Biochemist: Which surface of the target does this nanobody cover?

Structural biologist: The target is a putative lactoylglutathione lyase from Pseudomonadota, and the nanobody lies across two helical stretches and the loops beside them. Alanines and leucines make up much of the patch, with charged and polar side chains among them. Nothing here is measured: the structures and the outcomes are all computed predictions.

Biochemist: Here is the target sequence: MISYITVGSNDLAASATFFDALFCAINGTRAFSLDNMIAYSFGPEKPKIIVTTPYDGETAFHGNGTMVALAAKDQDQVDAVHALAIELGATDEGAPGNRGKHFYGGYFRDPDGNKFNISLTV

And this is the starting nanobody: QLQLVESGGGLVQAGGSLRLSCTASGSTRVMGWFRQGPGKEREFVAYIVRRDGRTYYADSVKGRFTISRDNAKNTLYLQMNSLKSEDTAVYYCAAVYKEDKRYYFVWGKGTRVTVSS

The predicted pose of the binder on its target:
């Protein structure tokens, strides 16, 4: 069971602007924040997402082949969250759409290049 | 920098309606409403994006509240129908805007809504 994941930030204030707004659309709230990190909760027994500056103080990088998949309740939420992400400065990595018979999702990168999708298994 | 001015709050009986307005001093990419009830944390109500007018609502208000905007006037609206006592809160306008390649998240001062039973 995943307890939490981290994504790196090179500007925590900018990341807070992005993720505070984005995660509210999927029931995300700040669980806590420190000088170097913000933790988001999505409800009881769900993994947290922690946005953090790197421990070693160096530039944060996204990993090739790494992605965080965010679960949506329905296709409307997929569309709304993807559109919101783009308006908040995300890079569009694939507009919402079917990716086979049983998957509807959209893809984006946050301002630091971390890859996400927002998706529904249909 | 960018300023948000809310209006339209007041006292209303349960089952009634109110329309809130929020005027921004400049263009925004996303605008939304949040609220904070007595002794509670601020919670999301609704947002609308500029690009395509797409809206999204918290489950607690879906079907009763309608968010809209007038881009020419930089004004955000919240039509609140079928009000319940649990809708009593200070309602805050919020916006995200871009300036000099940087994004900013700003809040209005809030407008009080009281729903009497």
């Amino acid at each position: 069971m995943i307890s939490y994941i981290t994504v790196g930030s090179n500007d925590l204030a900018a990341s807070a602007t992005f993720f505070d707004a984005l995660f509210c659309a999927i029931n995300g709230t700040r669980a806590f924040s420190l000088d170097n990190m913000i933790a988001y909760s999505f409800g009881p027994e769900k993994p947290k997402i922690i946005v953090t500056t790197p421990y070693d103080g160096e530039t944060a990088f996204h990993g090739n082949g790494t992605m965080v998949a965010l679960a949506a309740k329905d296709q409307d939420q997929v569309d709304a969250v993807h559109a919101l992400a783009i308006e908040l400065g995300a890079t569009d990595e694939g507009a919402p759409g079917n990716r086979g018979k049983h998957f509807y999702g959209g893809y984006f990168r946050d301002p630091d290049g971390n890859k996400f999708n927002i998706s529904l298994t249909v | 920098q960018l300023q948000l001015v809310e209006s339209g709050g007041g006292l209303v009986q349960a089952g009634g309606s109110l329309r809130l307005s929020c005027t921004a001093s400049g263009s925004t990419r996303v605008m939304g409403w949040f609220r904070q009830g007595p002794g509670k944390e601020r919670e999301f109500v609704a947002y609308i994006v500029r690009r395509d007018g797409r809206t999204y609502y918290a489950d607690s208000v879906k079907g009763r509240f309608t968010i809209s905007r007038d881009n020419a006037k930089n004004t955000l609206y919240l039509q609140m129908n079928s009000l319940k006592s649990e809708d009593t809160a200070v309602y805050y306008c919020a916006a995200v805007y871009k300036e000099d390649k940087r994004y900013y998240f700003v809040w209005g001062k809030g407008t009080r809504v009281t729903v009497s039973s």

We compare each mutant with the reference, the best design so far, and every replacement is in the binder. What happens with T to I at position 28?

Structural biologist: T28 has no lasting contact with the target. Predicted affinity decreases sharply, and the mutant cannot be placed on the target with confidence. The contacts don't explain this, and the starting design remains the reference.

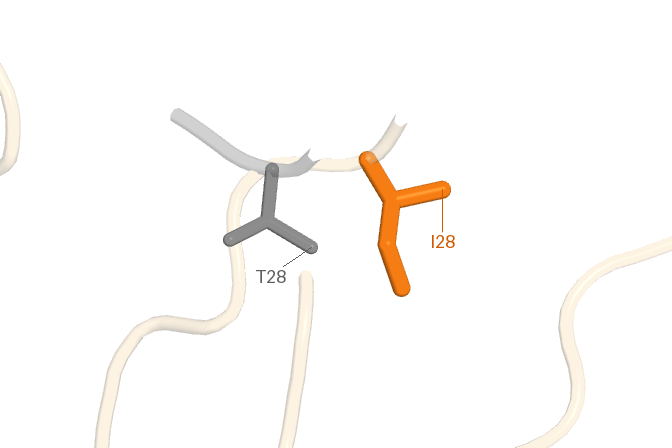
T to I at position 28, overlaid on the earlier pose, with the old side chain gray and the new one orange; target residues, blue in close-ups, are too distant to appear. Throughout, dashed lines are the polar contacts of just the one model drawn; only those that persist from model to model count as bonds in the text.

Biochemist: What about R to W at position 50?

Structural biologist: R50 only grazes target E87. Predicted affinity increases, so W50 joins the reference. The tryptophan makes no stable target contact itself. Nearby, binder R54 shifts from target D79 to A83, and binder V49 loses target L84. Any benefit is probably indirect, perhaps through the way this loop sits.

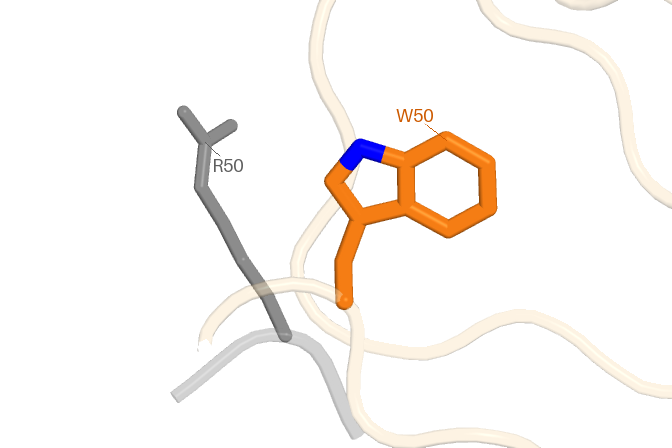
R to W at position 50, with no target residue near enough to draw.

Biochemist: And R to I at position 102?

Structural biologist: R102 forms a salt bridge with target D11. There is a large decrease in predicted affinity, so arginine stays. Isoleucine finds no steady partner, and the likely cost is the lost charge pair, which a short hydrocarbon side chain cannot supply.

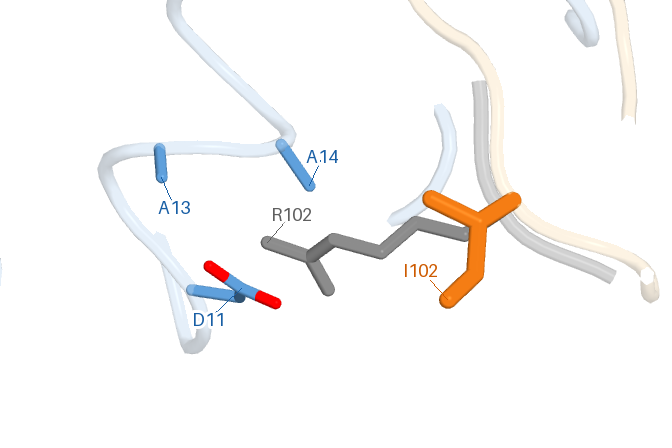
R to I at position 102, beside target D11, A13 and A14.

Biochemist: Suppose we combine V to Y at position 30 with F to H at position 105.

Structural biologist: V30 rests against target L84 and E87, and F105 against target T17 and D20. Predicted affinity decreases steeply, and neither replacement is kept. No reliable pose emerges. Tyrosine may crowd the helix, or histidine may be too polar, but the pair doesn't tell us which matters.

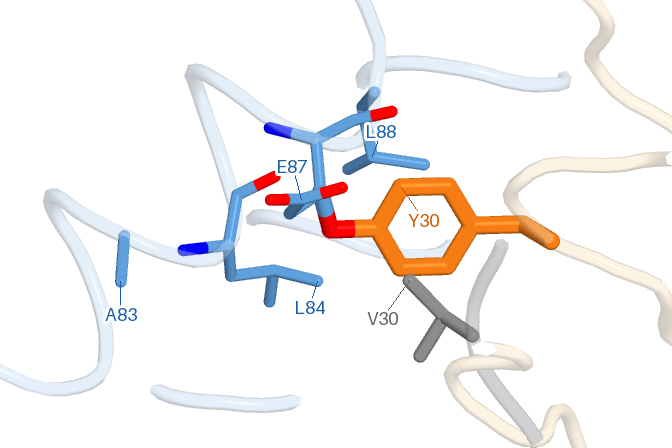
V to Y at position 30, with target A83, L84, E87 and L88.

Biochemist: How about R to F at position 51 with R to W at position 54?

Structural biologist: R51 makes a salt bridge to target E87, while R54 lies on target A83. This mutant shows a large decrease in predicted affinity and is set aside. F51 has no steady contact, although W54 touches target D79 and A83. Binder D52 now sits near target E87, and binder F44 and Y56 lose target C24 and A25, respectively. Trading a salt bridge for neighbouring negative charges is a plausible cause, though either replacement could contribute.

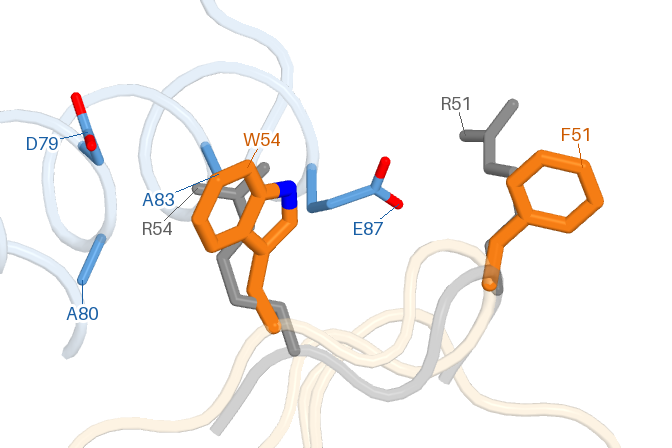
R to F at position 51 and R to W at position 54, with target D79, A80, A83 and E87.

Biochemist: What does V to D at position 49 do?

Structural biologist: V49 sits against target E87. Predicted affinity decreases greatly, and valine stays. The pose is too uncertain to read contacts from, but a carboxylate here would probably repel that glutamate and be costly to bury.

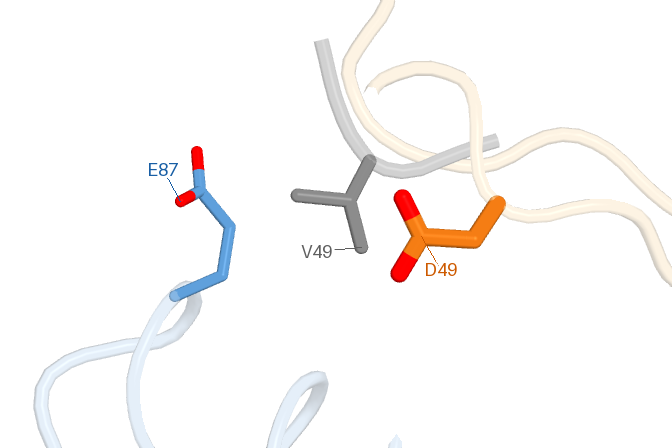
V to D at position 49, beside target E87.

Biochemist: And R to L at position 54 together with Y to D at position 103?

Structural biologist: R54 touches target A83, and Y103 covers target L88 and G89. Predicted affinity decreases, leaving the reference unchanged. L54 meets target A80 instead, while D103 gives up the ring's contacts and hydrogen bonds through its backbone to target T17. Uncovering the end of the helix may be the cost, but the two effects aren't separated.

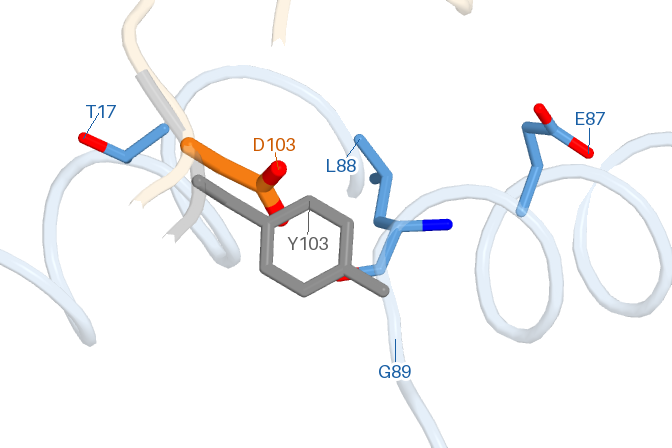
Y to D at position 103, with target T17, E87, L88 and G89.

Biochemist: What about R to K at position 51?

Structural biologist: R51 is paired with target E87. With lysine, predicted affinity decreases, so we keep arginine. K51 holds no steady contact, and binder F44 loses target C24. Positive charge alone seems insufficient; the bridge may need arginine's longer reach and broad guanidinium group.

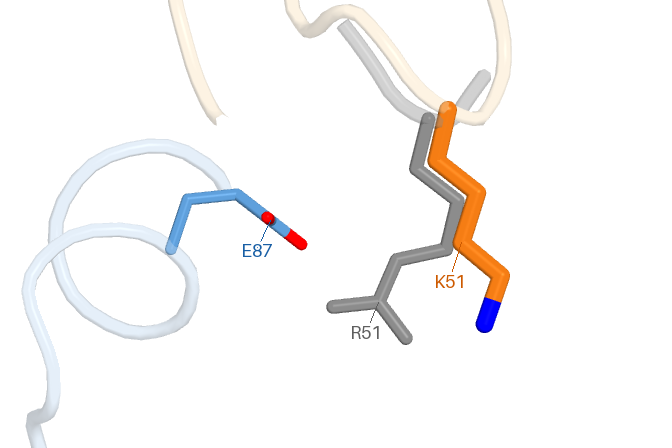
R to K at position 51, with target E87.

Biochemist: How does Y to W at position 56 fare?

Structural biologist: Y56 lies against target A25, Q77 and A80, and hydrogen bonds to that glutamine. Predicted affinity increases, and this mutant, carrying W50 and W56, becomes the reference. Tryptophan touches the same residues but hydrogen bonds to the backbone of target A25 instead. Its larger ring probably covers the small alanines more fully.

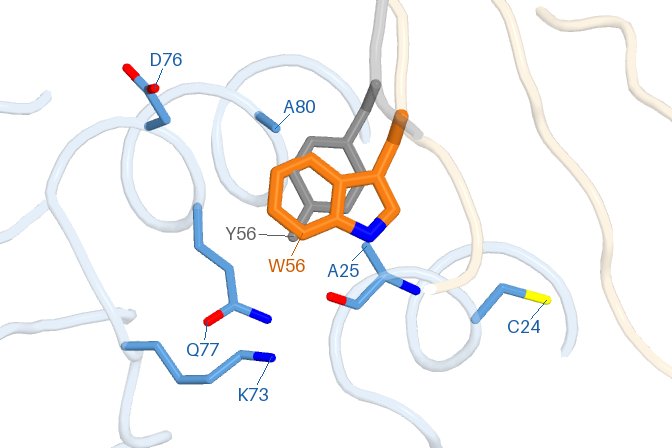
Y to W at position 56, with target residues including A25, Q77 and A80.

Biochemist: And W to N at position 56?

Structural biologist: W56 spans target A25, Q77 and A80, with that backbone hydrogen bond. Predicted affinity decreases sharply, so tryptophan stays. Asparagine reaches only target A80. Elsewhere, binder F105 loses target T17, and binder K62 approaches the like-charged target K73. A small polar side chain seems unable to span both helices as the aromatic rings do.

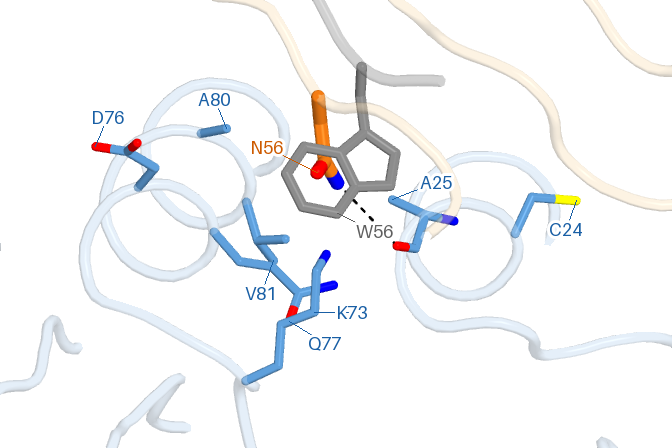
W to N at position 56, with target residues including A25, K73, Q77 and A80.

Biochemist: Take R to F at position 29 with Y to N at position 103.

Structural biologist: R29 holds target E87 by a salt bridge and a hydrogen bond to its backbone; Y103 rests on target L88 and G89. The pair brings a large decrease in predicted affinity and is dropped. F29 merely brushes the glutamate, and N103 hydrogen bonds with target T17 and the backbone of target L88. Binder W56 also loses its hydrogen bond. The new polar contacts apparently don't repay the losses, though I can't divide the blame.

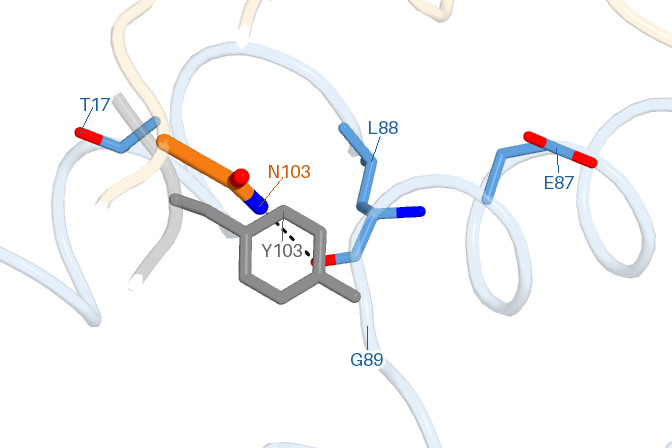
Y to N at position 103, with target T17, E87, L88 and G89.

Biochemist: What happens with R to Y at position 102?

Structural biologist: R102 still bridges to target D11. Predicted affinity decreases steeply, and the reference stands. Like isoleucine, tyrosine makes no lasting contact. Since it offers both bulk and a hydroxyl, the missing ingredient is probably the charge pair.

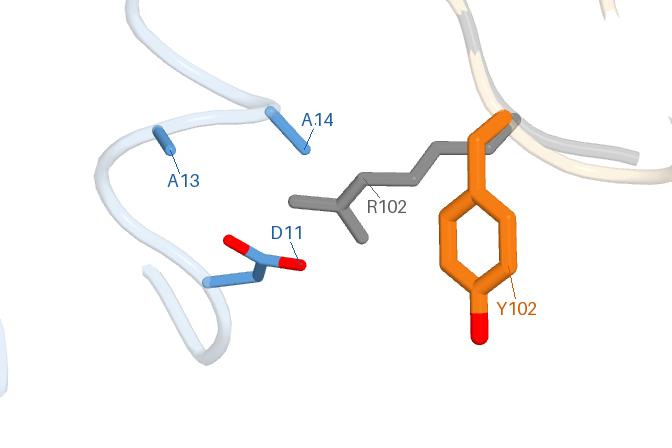
R to Y at position 102, near target D11, A13 and A14.

Biochemist: And V to I at position 49 with Y to F at position 103?

Structural biologist: V49 touches target E87, and Y103 touches target L88 and G89. Here predicted affinity increases, and both replacements enter the reference. I49 reaches target A83 and L84 as well as E87, while F103 keeps the tyrosine's contacts. That suggests isoleucine's extra carbon fills space against the helix, though this mutant alone cannot assign the credit.

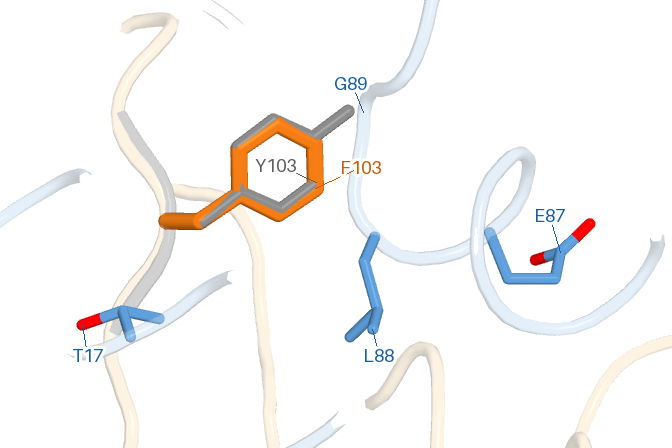
Y to F at position 103, with target T17, E87, L88 and G89.

Biochemist: What about I to H at position 49?

Structural biologist: I49 nestles against target A83, L84 and E87. A large decrease in predicted affinity follows, so isoleucine stays. Histidine touches the same residues, but binder F44 and F105 lose target C24 and T17, respectively, and binder D59 and K62 come near target D74. A polar, flat ring may suit this spot poorly and nudge the whole binder.

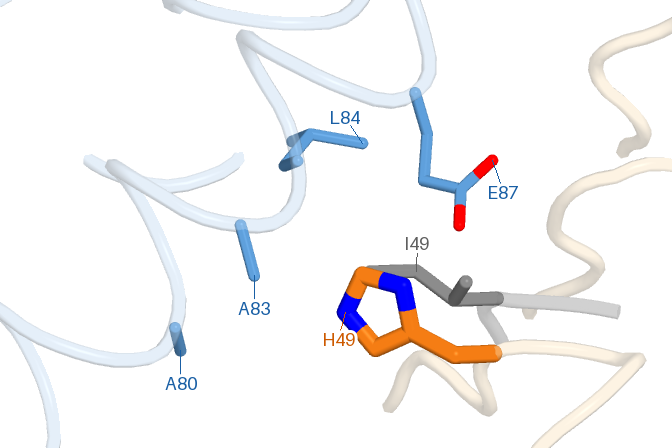
I to H at position 49, with target A80, A83, L84 and E87.

Biochemist: How about Y to T at position 104?

Structural biologist: Y104 makes only glancing contact with target T17. Predicted affinity is essentially unchanged, and the reference keeps tyrosine. Threonine's contact is just as marginal, so this side chain probably contributes little to the interface.

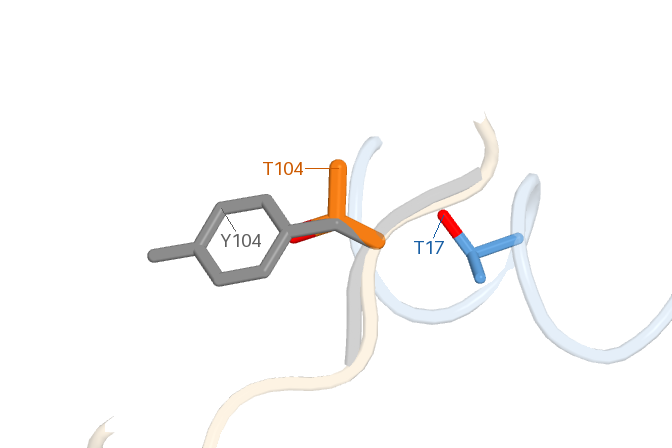
Y to T at position 104, near target T17.

Biochemist: And F to W at position 105?

Structural biologist: F105 lies along target T17, D20 and A21. Predicted affinity decreases, and phenylalanine is retained. Tryptophan keeps target D20 and A21 but loses T17. Despite small contact gains elsewhere, the larger ring seems to fit this helix less well.

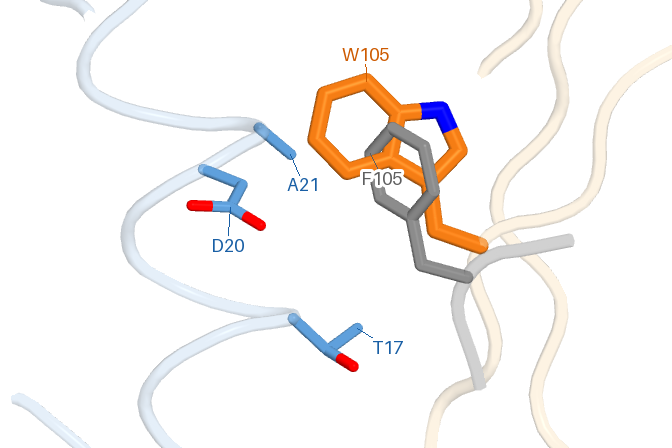
F to W at position 105, with target T17, D20 and A21.

Biochemist: What if V to W at position 96 comes with F to Y at position 105?

Structural biologist: V96 contacts target L88, and F105 again covers target T17, D20 and A21. Together the replacements decrease predicted affinity, so neither is carried forward. W96 touches target A21 and L88 and hydrogen bonds to the backbone of target T17. Y105 touches that threonine and hydrogen bonds to target D20. The two larger side chains may compete for room, but the contacts give no clear explanation.

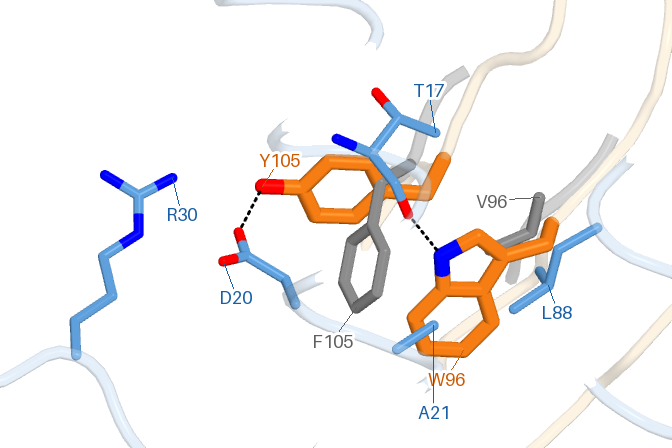
V to W at position 96 and F to Y at position 105, with target residues including T17, D20, A21 and L88.

Biochemist: And F to Y at position 103?

Structural biologist: F103 sits on target L88 and G89. Predicted affinity stays about level, and the reference keeps phenylalanine. Tyrosine makes the same contacts, so the hydroxyl appears unimportant. This also points to I49 as the source of the gain when positions 49 and 103 change together.

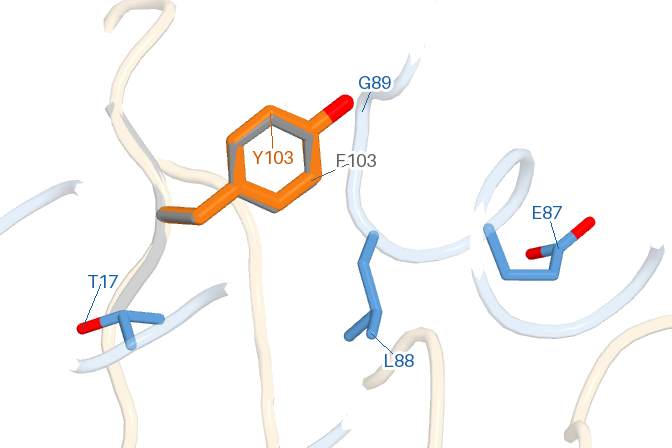
F to Y at position 103, with target T17, E87, L88 and G89.

Biochemist: Which design comes out best overall?

Structural biologist: The one with V to I at position 49, R to W at position 50, Y to W at position 56 and Y to F at position 103. Predicted affinity increases greatly over the start, and the interface is modelled with confidence.

Its sequence is: QLQLVESGGGLVQAGGSLRLSCTASGSTRVMGWFRQGPGKEREFVAYIIWRDGRTWYADSVKGRFTISRDNAKNTLYLQMNSLKSEDTAVYYCAAVYKEDKRFYFVWGKGTRVTVSS

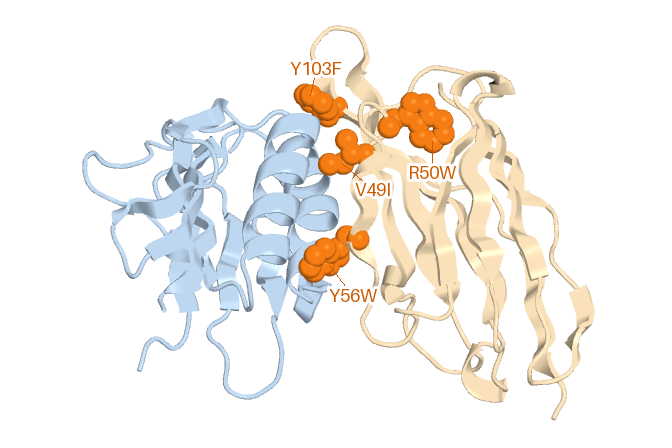
The whole final complex, with the target pale blue, the binder pale orange and the side chains that differ from the start as orange spheres.

Biochemist: So what does this target want from a binder?

Structural biologist: The predictions favor arginines facing its acidic residues: binder R102 at target D11, and binder R51 at target E87, where even lysine falls short. Binder R29 also holds that glutamate, although no mutant tests it alone.

Over the helices they favor nonpolar side chains of fitting size. That means isoleucine at position 49 against target A83, L84 and E87, tryptophan at 56 across target A25, Q77 and A80, and phenylalanine at 105 along target T17, D20 and A21. Either phenylalanine or tyrosine serves at 103, over target L88 and G89. Tryptophan is preferred to arginine at 50, apparently indirectly, and 104 tolerates threonine.

They argue against aspartate or histidine at 49, asparagine at 56, tryptophan at 105, uncharged residues at 102 and, for unclear reasons, isoleucine at 28. Large rings in place of the valines at 30 and 96 also look unpromising, though that evidence comes only from paired replacements.